Designing a small binder for a UspA domain protein

The starting design is a 70-residue minibinder, and its target is a UspA domain-containing protein from Eggerthellaceae.

Target: MGIGGRRVFAALDETPAREAVARAALELAEDSGGHLLFGHIADALSREAAMTDLEALRRSAEERLEHHLADVLKAARGSRRLASFELIVEAGPAAQTVVRSLMLPFEPDLVVCGRCREARLHCRIATGVGAALLRAAPCSVLIVEGARRNGRA

Starting design: MSEEEIQEALLRLKVELLDDFLDFLRDRGFIIYAVEAKADGDYVDLIVFFTGGSYEELREAYQEFLEENR

The two are predicted to dock like this:
């Protein structure tokens, strides 16, 4: 591993912001020839979790991410600029699990997460997972907006 | 159509207000590309990367937001 390579952790959720987060993290990791971890927690407290076991919950969440992020995952897996890449999906209490099982063990020097503009979406930073990441991160957190680019006039 | 040059503003506010603040800026026509954040207790130090207004206009909006949310 090169001294100049970055360790970028992308905290992915199942909101519209997830692709913006993944792409920003990929670009930043590639720009430094660094290490990239895409992490997601299938929430053990969700309604879905009440209807299945944890492994099925984890697998279903992973399948949805593979589907919705297919293009960026293909780019990350095929990248000749990354020192390493991994997608890890675990099941558990989302805020605790993302910090203790994914972010901190990875030892990131940059965390990337997202938010959406619409209040009814579950991609706000100041609650739950986002707040936990901000408070526990050993480094700065880059928050990207999941909104589309403004249209041309 | 060309893109404007992205500007930076260094700000500080309570973590609990972060999302409302970013929504407030967007409602005023700023385009927020990203925010770099570092937590400091109940506060967060931010670098806001934006276009859609001047730095001075963003500072004025920030002060207005703080006054409304005291």
């Amino acid at each position: 591993m090169g001294i100049g390579g970055r360790r970028v952790f992308a905290a992915l959720d199942e909101t519209p912001a997830r692709e913006a987060v993944a792409r920003a993290a990929l670009e930043l990791a590639e720009d430094s020839g660094g290490h990239l971890l895409f992490g997601h927690i299938a929430d053990a407290l969700s309604r879905e979790a009440a209807m299945t076991d944890l492994e099925a919950l984890r697998r279903s969440a992973e399948e949805r991410l593979e589907h919705h992020l297919a293009d960026v995952l293909k780019a990350a897996r095929g990248s000749r600029r990354l020192a390493s890449f991994e997608l890890i999906v675990e099941a558990g209490p989302a805020a605790q699990t993302v910090v203790r099982s994914l972010m901190l063990p990875f030892e990131p020097d940059l965390v990337v997460c997202g938010r959406c503009r619409e209040a009814r979406l579950h991609c706000r930073i100041a609650t739950g997972v986002g707040a936990a990441l901000l408070r526990a991160a050993p480094c700065s957190v880059l928050i990207v907006e999941g909104a589309r680019r403004n249209g041309r006039a | 159509m060309s893109e404007e040059e992205i500007q930076e503003a260094l700000l500080r506010l309570k973590v609990e207000l972060l999302d409302d603040f970013l929504d407030f800026l967007r409602d005023r026509g700023f385009i927020i590309y990203a925010v770099e954040a570092k937590a400091d207790g109940d506060y967060v130090d931010l670098i806001v990367f934006f276009t859609g207004g001047s730095y001075e206009e963003l500072r004025e909006a920030y002060q207005e937001f703080l006054e409304e949310n005291r």

The binder's second strand pairs with target V141 and I143, while its first helix presents acidic side chains to target R115 and R124. Residues numbered above 100 belong to the target, and all substitutions are in the binder. Every verdict comes from judging a predicted interface, so structures and outcomes alike are computed, not measured.

1. Problem: Substitute L to Y at position 18, V to D at 35 and K to Y at 38. L18 rests on target I125, V35 pairs backbones with I143, and K38 grazes residues 137 to 140. Is predicted binding better, worse or the same? Solution: Far worse. Y18 and D35 keep the old contacts, and Y38 meets C139 and S140. A charge against nonpolar I143 may be costly, though no substitution is isolated.

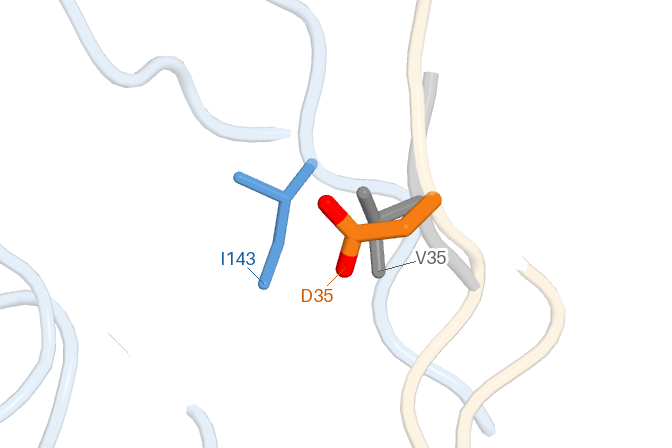
V to D at position 35 beside target I143, with the old side chain gray, the new one orange and target residues blue. In every panel, a dashed line is a polar contact in that particular model; only those that persist from model to model count as bonds in the text.

2. Problem: Try E to F at position 3, L to D at 22 and A to Q at 34. E3 has no lasting contact, L22 leans on target R115, and A34 brushes L142 and I143. Does the model give the target a stronger partner? Solution: No, a weaker one. F3 stays unengaged and Q34 meets L142. D22 forms salt bridges with R115 and R117 but nears acidic E145, which may offset them.

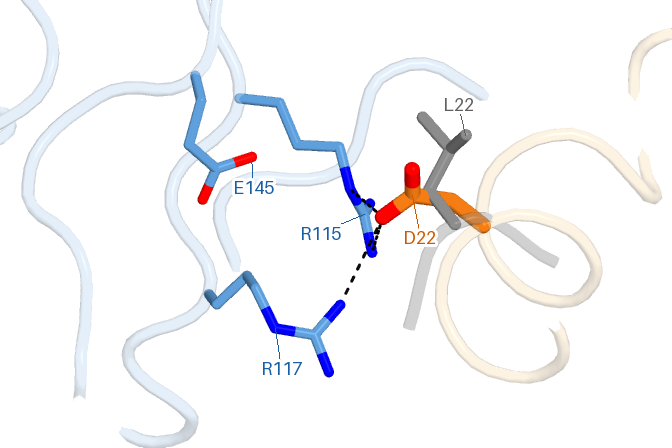
L to D at position 22, with target R115, R117 and E145.

3. Problem: Consider D to S at position 42, a loop residue that forms a salt bridge with target R135. Worth it? Solution: Not for binding; no change is expected. S42 makes no regular contact, so the bridge seems dispensable.

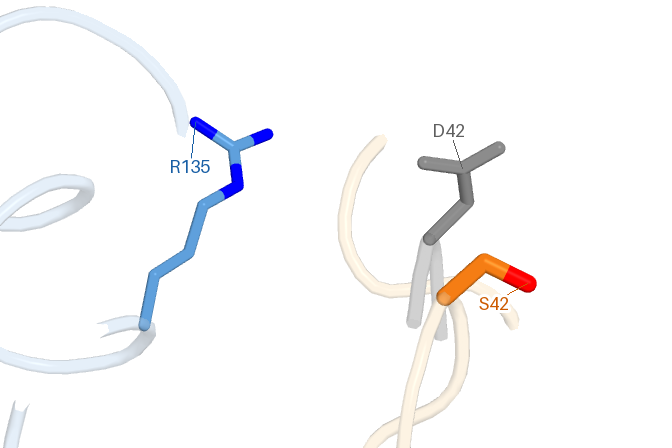
D to S at position 42, with target R135.

4. Problem: Take D to Y at position 19. D19 forms a salt bridge with target R115 and hydrogen bonds to the backbone of I125 and A126. How does predicted binding compare with the current lead? Solution: It is worse. Y19 lies against R115, T127 and I143 without those bonds, and binder D20 and D23 lose their bridges to R124. A bulky ring apparently cannot replace this compact anchor.

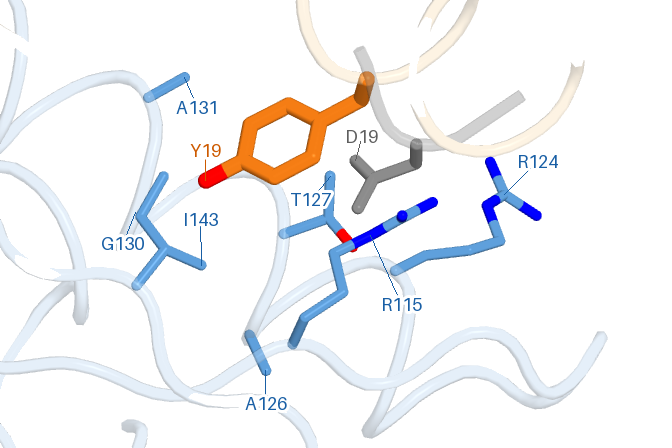
D to Y at position 19, with target R115, R124, A126 and T127.

5. Problem: Would A to K at position 37, where the backbone pairs with target V141, make a stronger predicted partner? Solution: No, a much weaker one. K37 presses on L134 and V141 and hydrogen bonds to the L134 backbone, but the pairing disappears. This nonpolar spot probably lacks room for a long side chain.

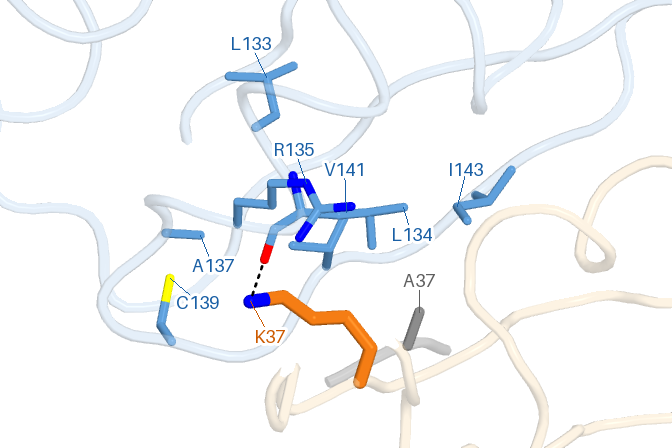
A to K at position 37, with target L134, V141 and I143.

6. Problem: Combine D to E at position 23, I to R at 32 and A to M at 34. D23 bridges target R115 and R124, I32 is unengaged, and A34 skims L142 and I143. Worth making? Solution: Probably not; binding is predicted to fall. M34 meets L142, and E23 keeps only the R115 bridge. R32 pairs with E145 but approaches positive R115. That repulsion or the lost bridge could be responsible.

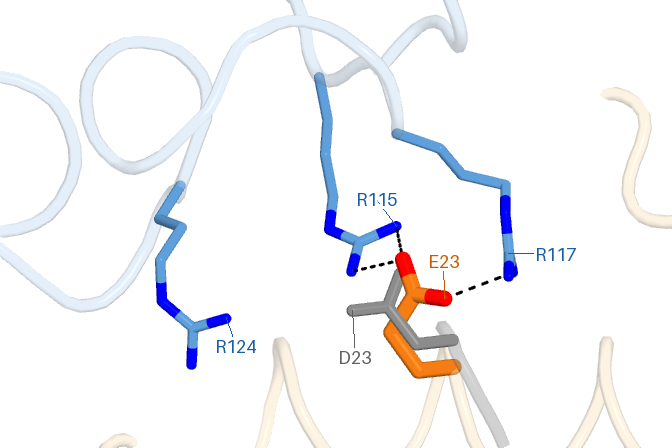
D to E at position 23, with target R115, R117 and R124.

7. Problem: Try R to Q at position 26. R26 bridges target E145 and bonds to the R117 backbone, close to the positive charges of R115 and R117. Is predicted binding better, worse or the same? Solution: Better, and this becomes the current lead. Q26 hydrogen bonds to R115 and rests on R117, which gains salt bridges with binder D23 and D27. Removing a positive charge likely relieves repulsion and frees R117 for those acids.

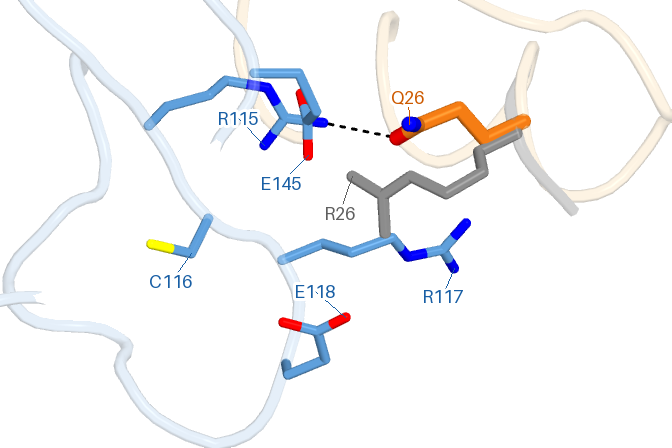
R to Q at position 26, with target R115, R117 and E145.

8. Problem: Substitute D to N at position 19, Y to F at 33 and A to Q at 34. D19 holds target R115, I125 and A126, while Y33 and A34 skim the target strand. Is a stronger partner predicted? Solution: No, a weaker one. F33 is unengaged and Q34 meets L142. N19 loses the salt bridge and backbone bonds despite its similar shape, suggesting that charge matters here, although the other substitutions may contribute.

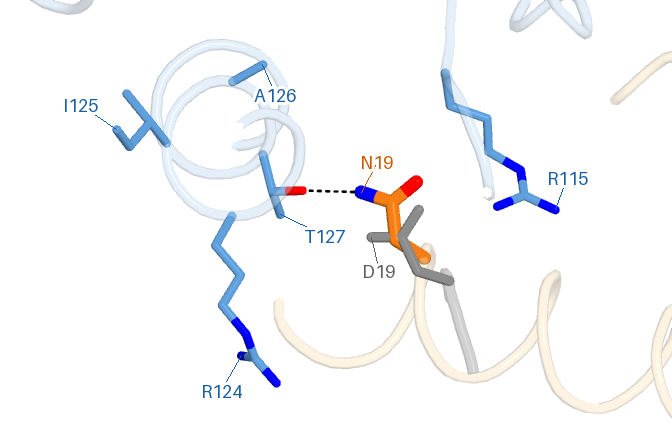
D to N at position 19, with target R115, I125 and A126.

9. Problem: Consider M to N at position 1, V to I at 15 and E to L at 36. M1 is unengaged, V15 touches target L134, and E36 hydrogen bonds to S140. Worth it? Solution: Probably, yes. A gain is predicted, and all three enter the current lead. N1 stays free, I15 reaches both L134 and R135, and L36 covers S140 and L142. Added nonpolar contact is a plausible cause, but the credit cannot be divided.

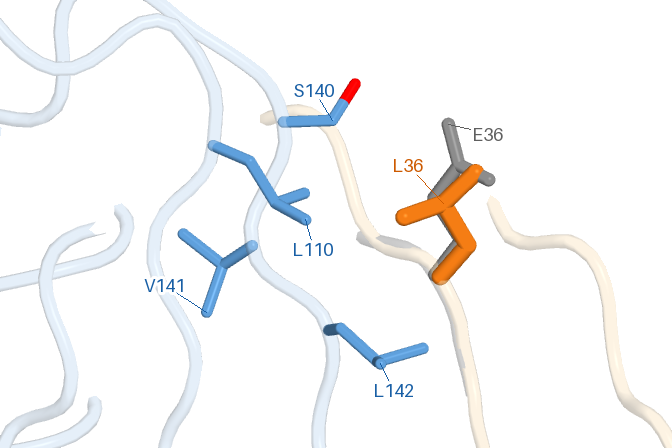
E to L at position 36, with target S140 and L142.

10. Problem: Take A to S at position 34, which lightly touches target L142 and I143. Where does predicted binding stand against the current lead? Solution: The same. S34 settles on L142 and binder Y33 gains a backbone bond to E145, additions that seem too minor to matter.

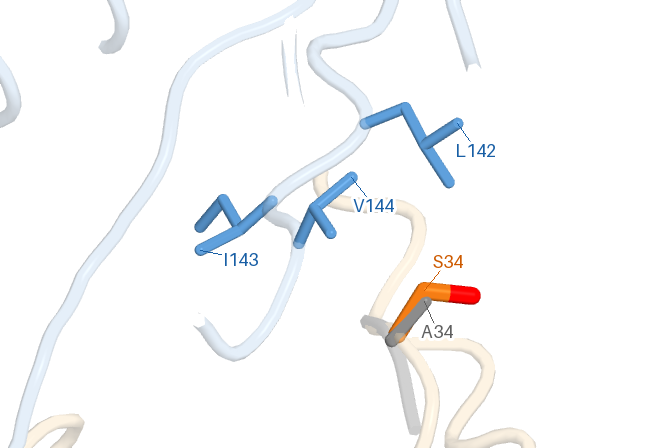
A to S at position 34, with target L142, I143 and V144.

11. Problem: Combine I to V at position 32, Y to Q at 33 and A to S at 34, all in glancing contact with target residues 142 to 145. Does the model find a stronger partner? Solution: No, an equivalent one. The contacts stay faint, so these side chains probably contribute little.

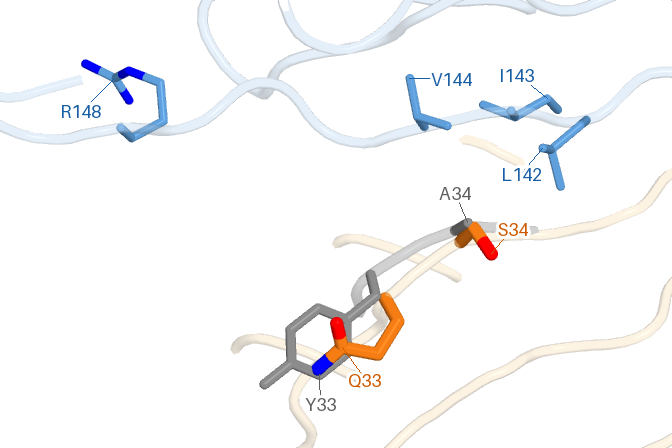
A to S at position 34 and Y to Q at 33, with target L142, I143, V144 and R148.

12. Problem: Try D to T at position 19, F to W at 30 and A to L at 37. D19 grips target R115, I125 and A126, F30 is unengaged, and A37 pairs with V141. Worth making? Solution: Probably not; binding is predicted to fall sharply. The model cannot place this variant reliably, so its contacts are unknown. Earlier trials make positions 19 and 37 the suspects.

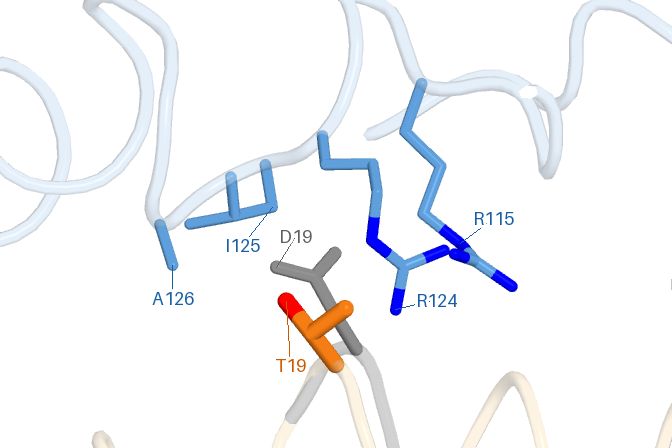
D to T at position 19, laid onto the earlier design's pose, with target R115, R124, I125 and A126.

13. Problem: With K to R at position 38, which rests on target C139, is predicted binding better, worse or the same? Solution: The same. R38 keeps that contact and hydrogen bonds to the backbone of A137 and C139. The new bonds may gain little over bonds to water.

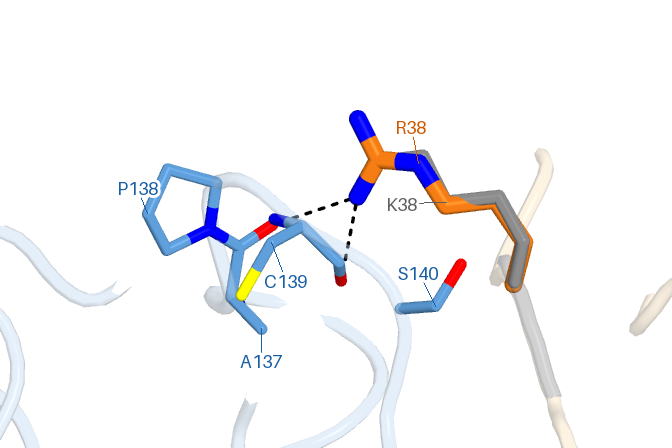
K to R at position 38, with target A137 and C139.

14. Problem: Substitute L to V at position 18, V to T at 35 and V to N at 44. L18 now only grazes target I125, L134 and I143, V35 pairs with I143, and V44 touches L134. Is a stronger partner expected? Solution: No, an equivalent one. V18 and N44 make only faint contact. T35 preserves the pairing, perhaps because threonine is uncharged and branched like valine.

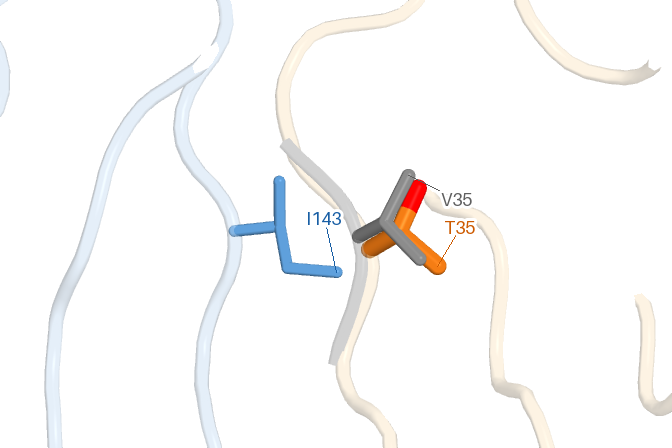
V to T at position 35, with target I143.

15. Problem: Consider Y to Q at position 33 alone, where the ring brushes target V144 and E145. Worth it? Solution: Not for binding; no change is expected. Q33 has no lasting contact, which suggests the ring adds little.

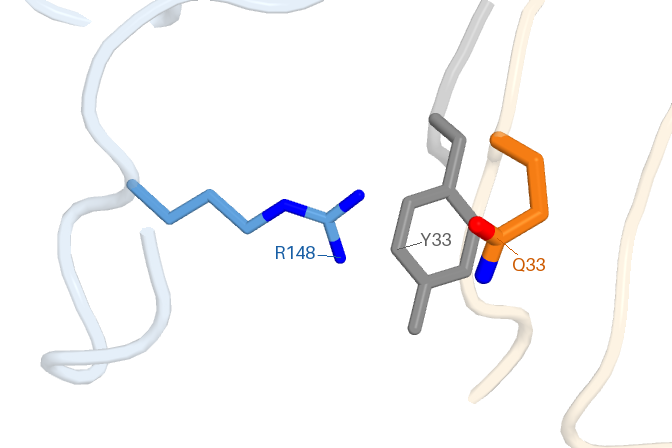
Y to Q at position 33, with target R148.

16. Problem: Take I to Q at position 15, L to E at 22 and L to E at 36. I15 lies on target L134 and R135, L22 on R115, and L36 on S140 and L142. How does predicted binding compare? Solution: It is worse. Q15 bonds to the A131 backbone, E22 bridges R115 but nears E145, and E36 trades L142 for a hydrogen bond to S140. Together, the polar contacts seem a poor exchange for nonpolar ones.

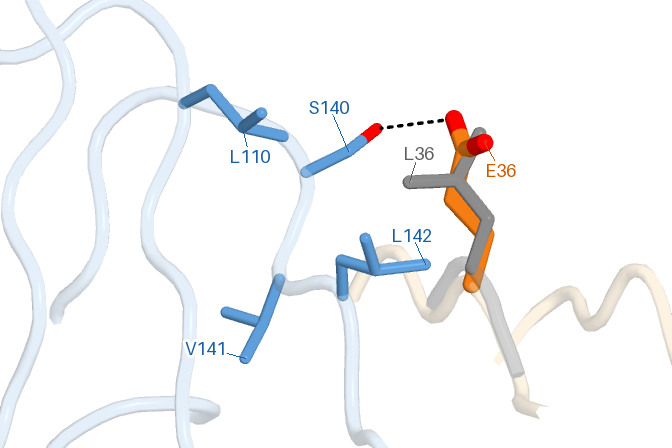
L to E at position 36, with target S140 and L142.

17. Problem: Does A to L at position 37 alone, where the backbone pairs with target V141, give a stronger predicted partner? Solution: No, a much weaker one. L37 keeps the pairing and touches L134 and I143, so the contacts do not explain the size of the loss. Since lysine also fares badly, crowding is the likely cause.

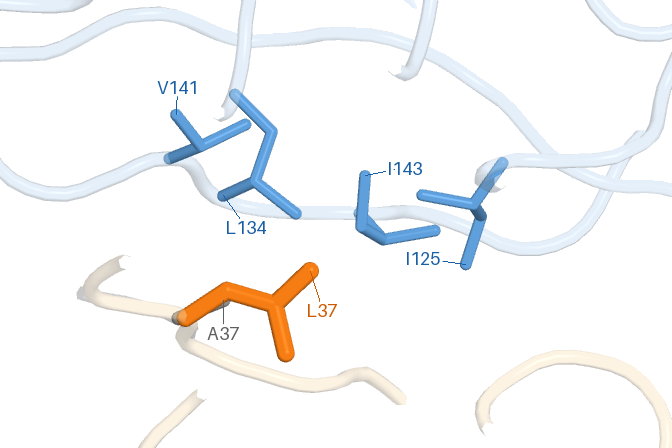
A to L at position 37, with target L134, V141 and I143.

18. Problem: Try A to G at position 39, which sits against target L134. Worth making? Solution: Not for binding; the prediction is about level. G39 only skims L134, so the lost methyl group appears to matter little.

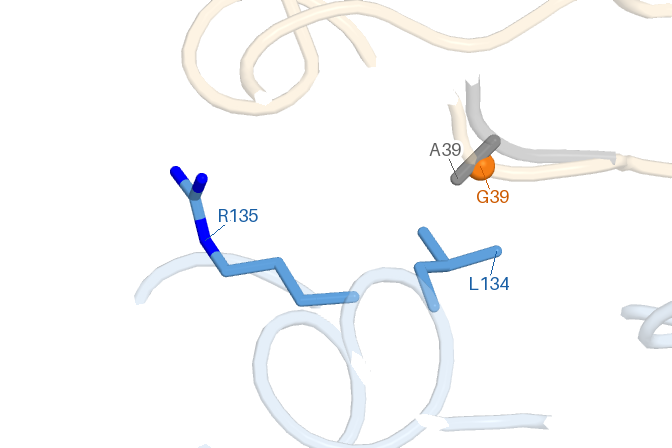
A to G at position 39, with target L134 and R135.

The best design overall comes from trial 9. It carries R to Q at position 26, M to N at 1, V to I at 15 and E to L at 36. It is predicted to bind better than the start, and its modelled interface is confident.

Final design: NSEEEIQEALLRLKIELLDDFLDFLQDRGFIIYAVLAKADGDYVDLIVFFTGGSYEELREAYQEFLEENR

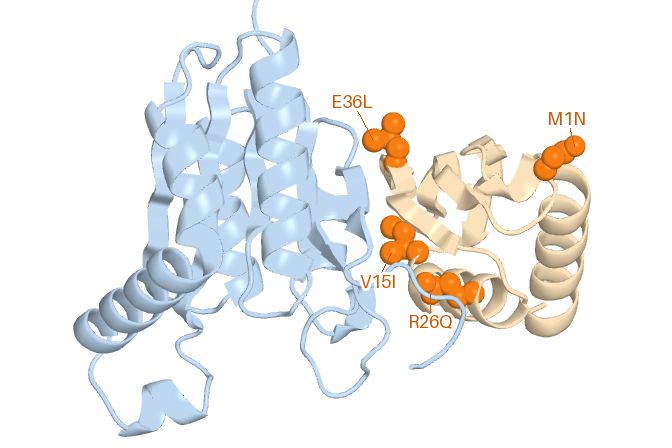
The final complex, with the target pale blue, the binder pale orange and side chains that differ from the start as orange spheres.

The predictions favor a binder that pairs its backbone with target V141 and I143 through positions 37 and 35, with a small alanine at 37 and an uncharged, branched residue at 35. They favor acids facing target R115, R117 and R124, above all D19, supported by D20, D23 and D27, with neutral glutamine at 26. Nonpolar side chains appear to suit positions 15, 22 and 36, though that evidence comes from combined substitutions. Positions 33, 34, 38, 39 and 42 tolerate modest changes without predicted gain.

The predictions argue against bulk at 37, losing the aspartate at 19 and placing positive charge beside the target's arginines. More tentatively, they discourage an acid at 22, near target E145, or at 35, against target I143.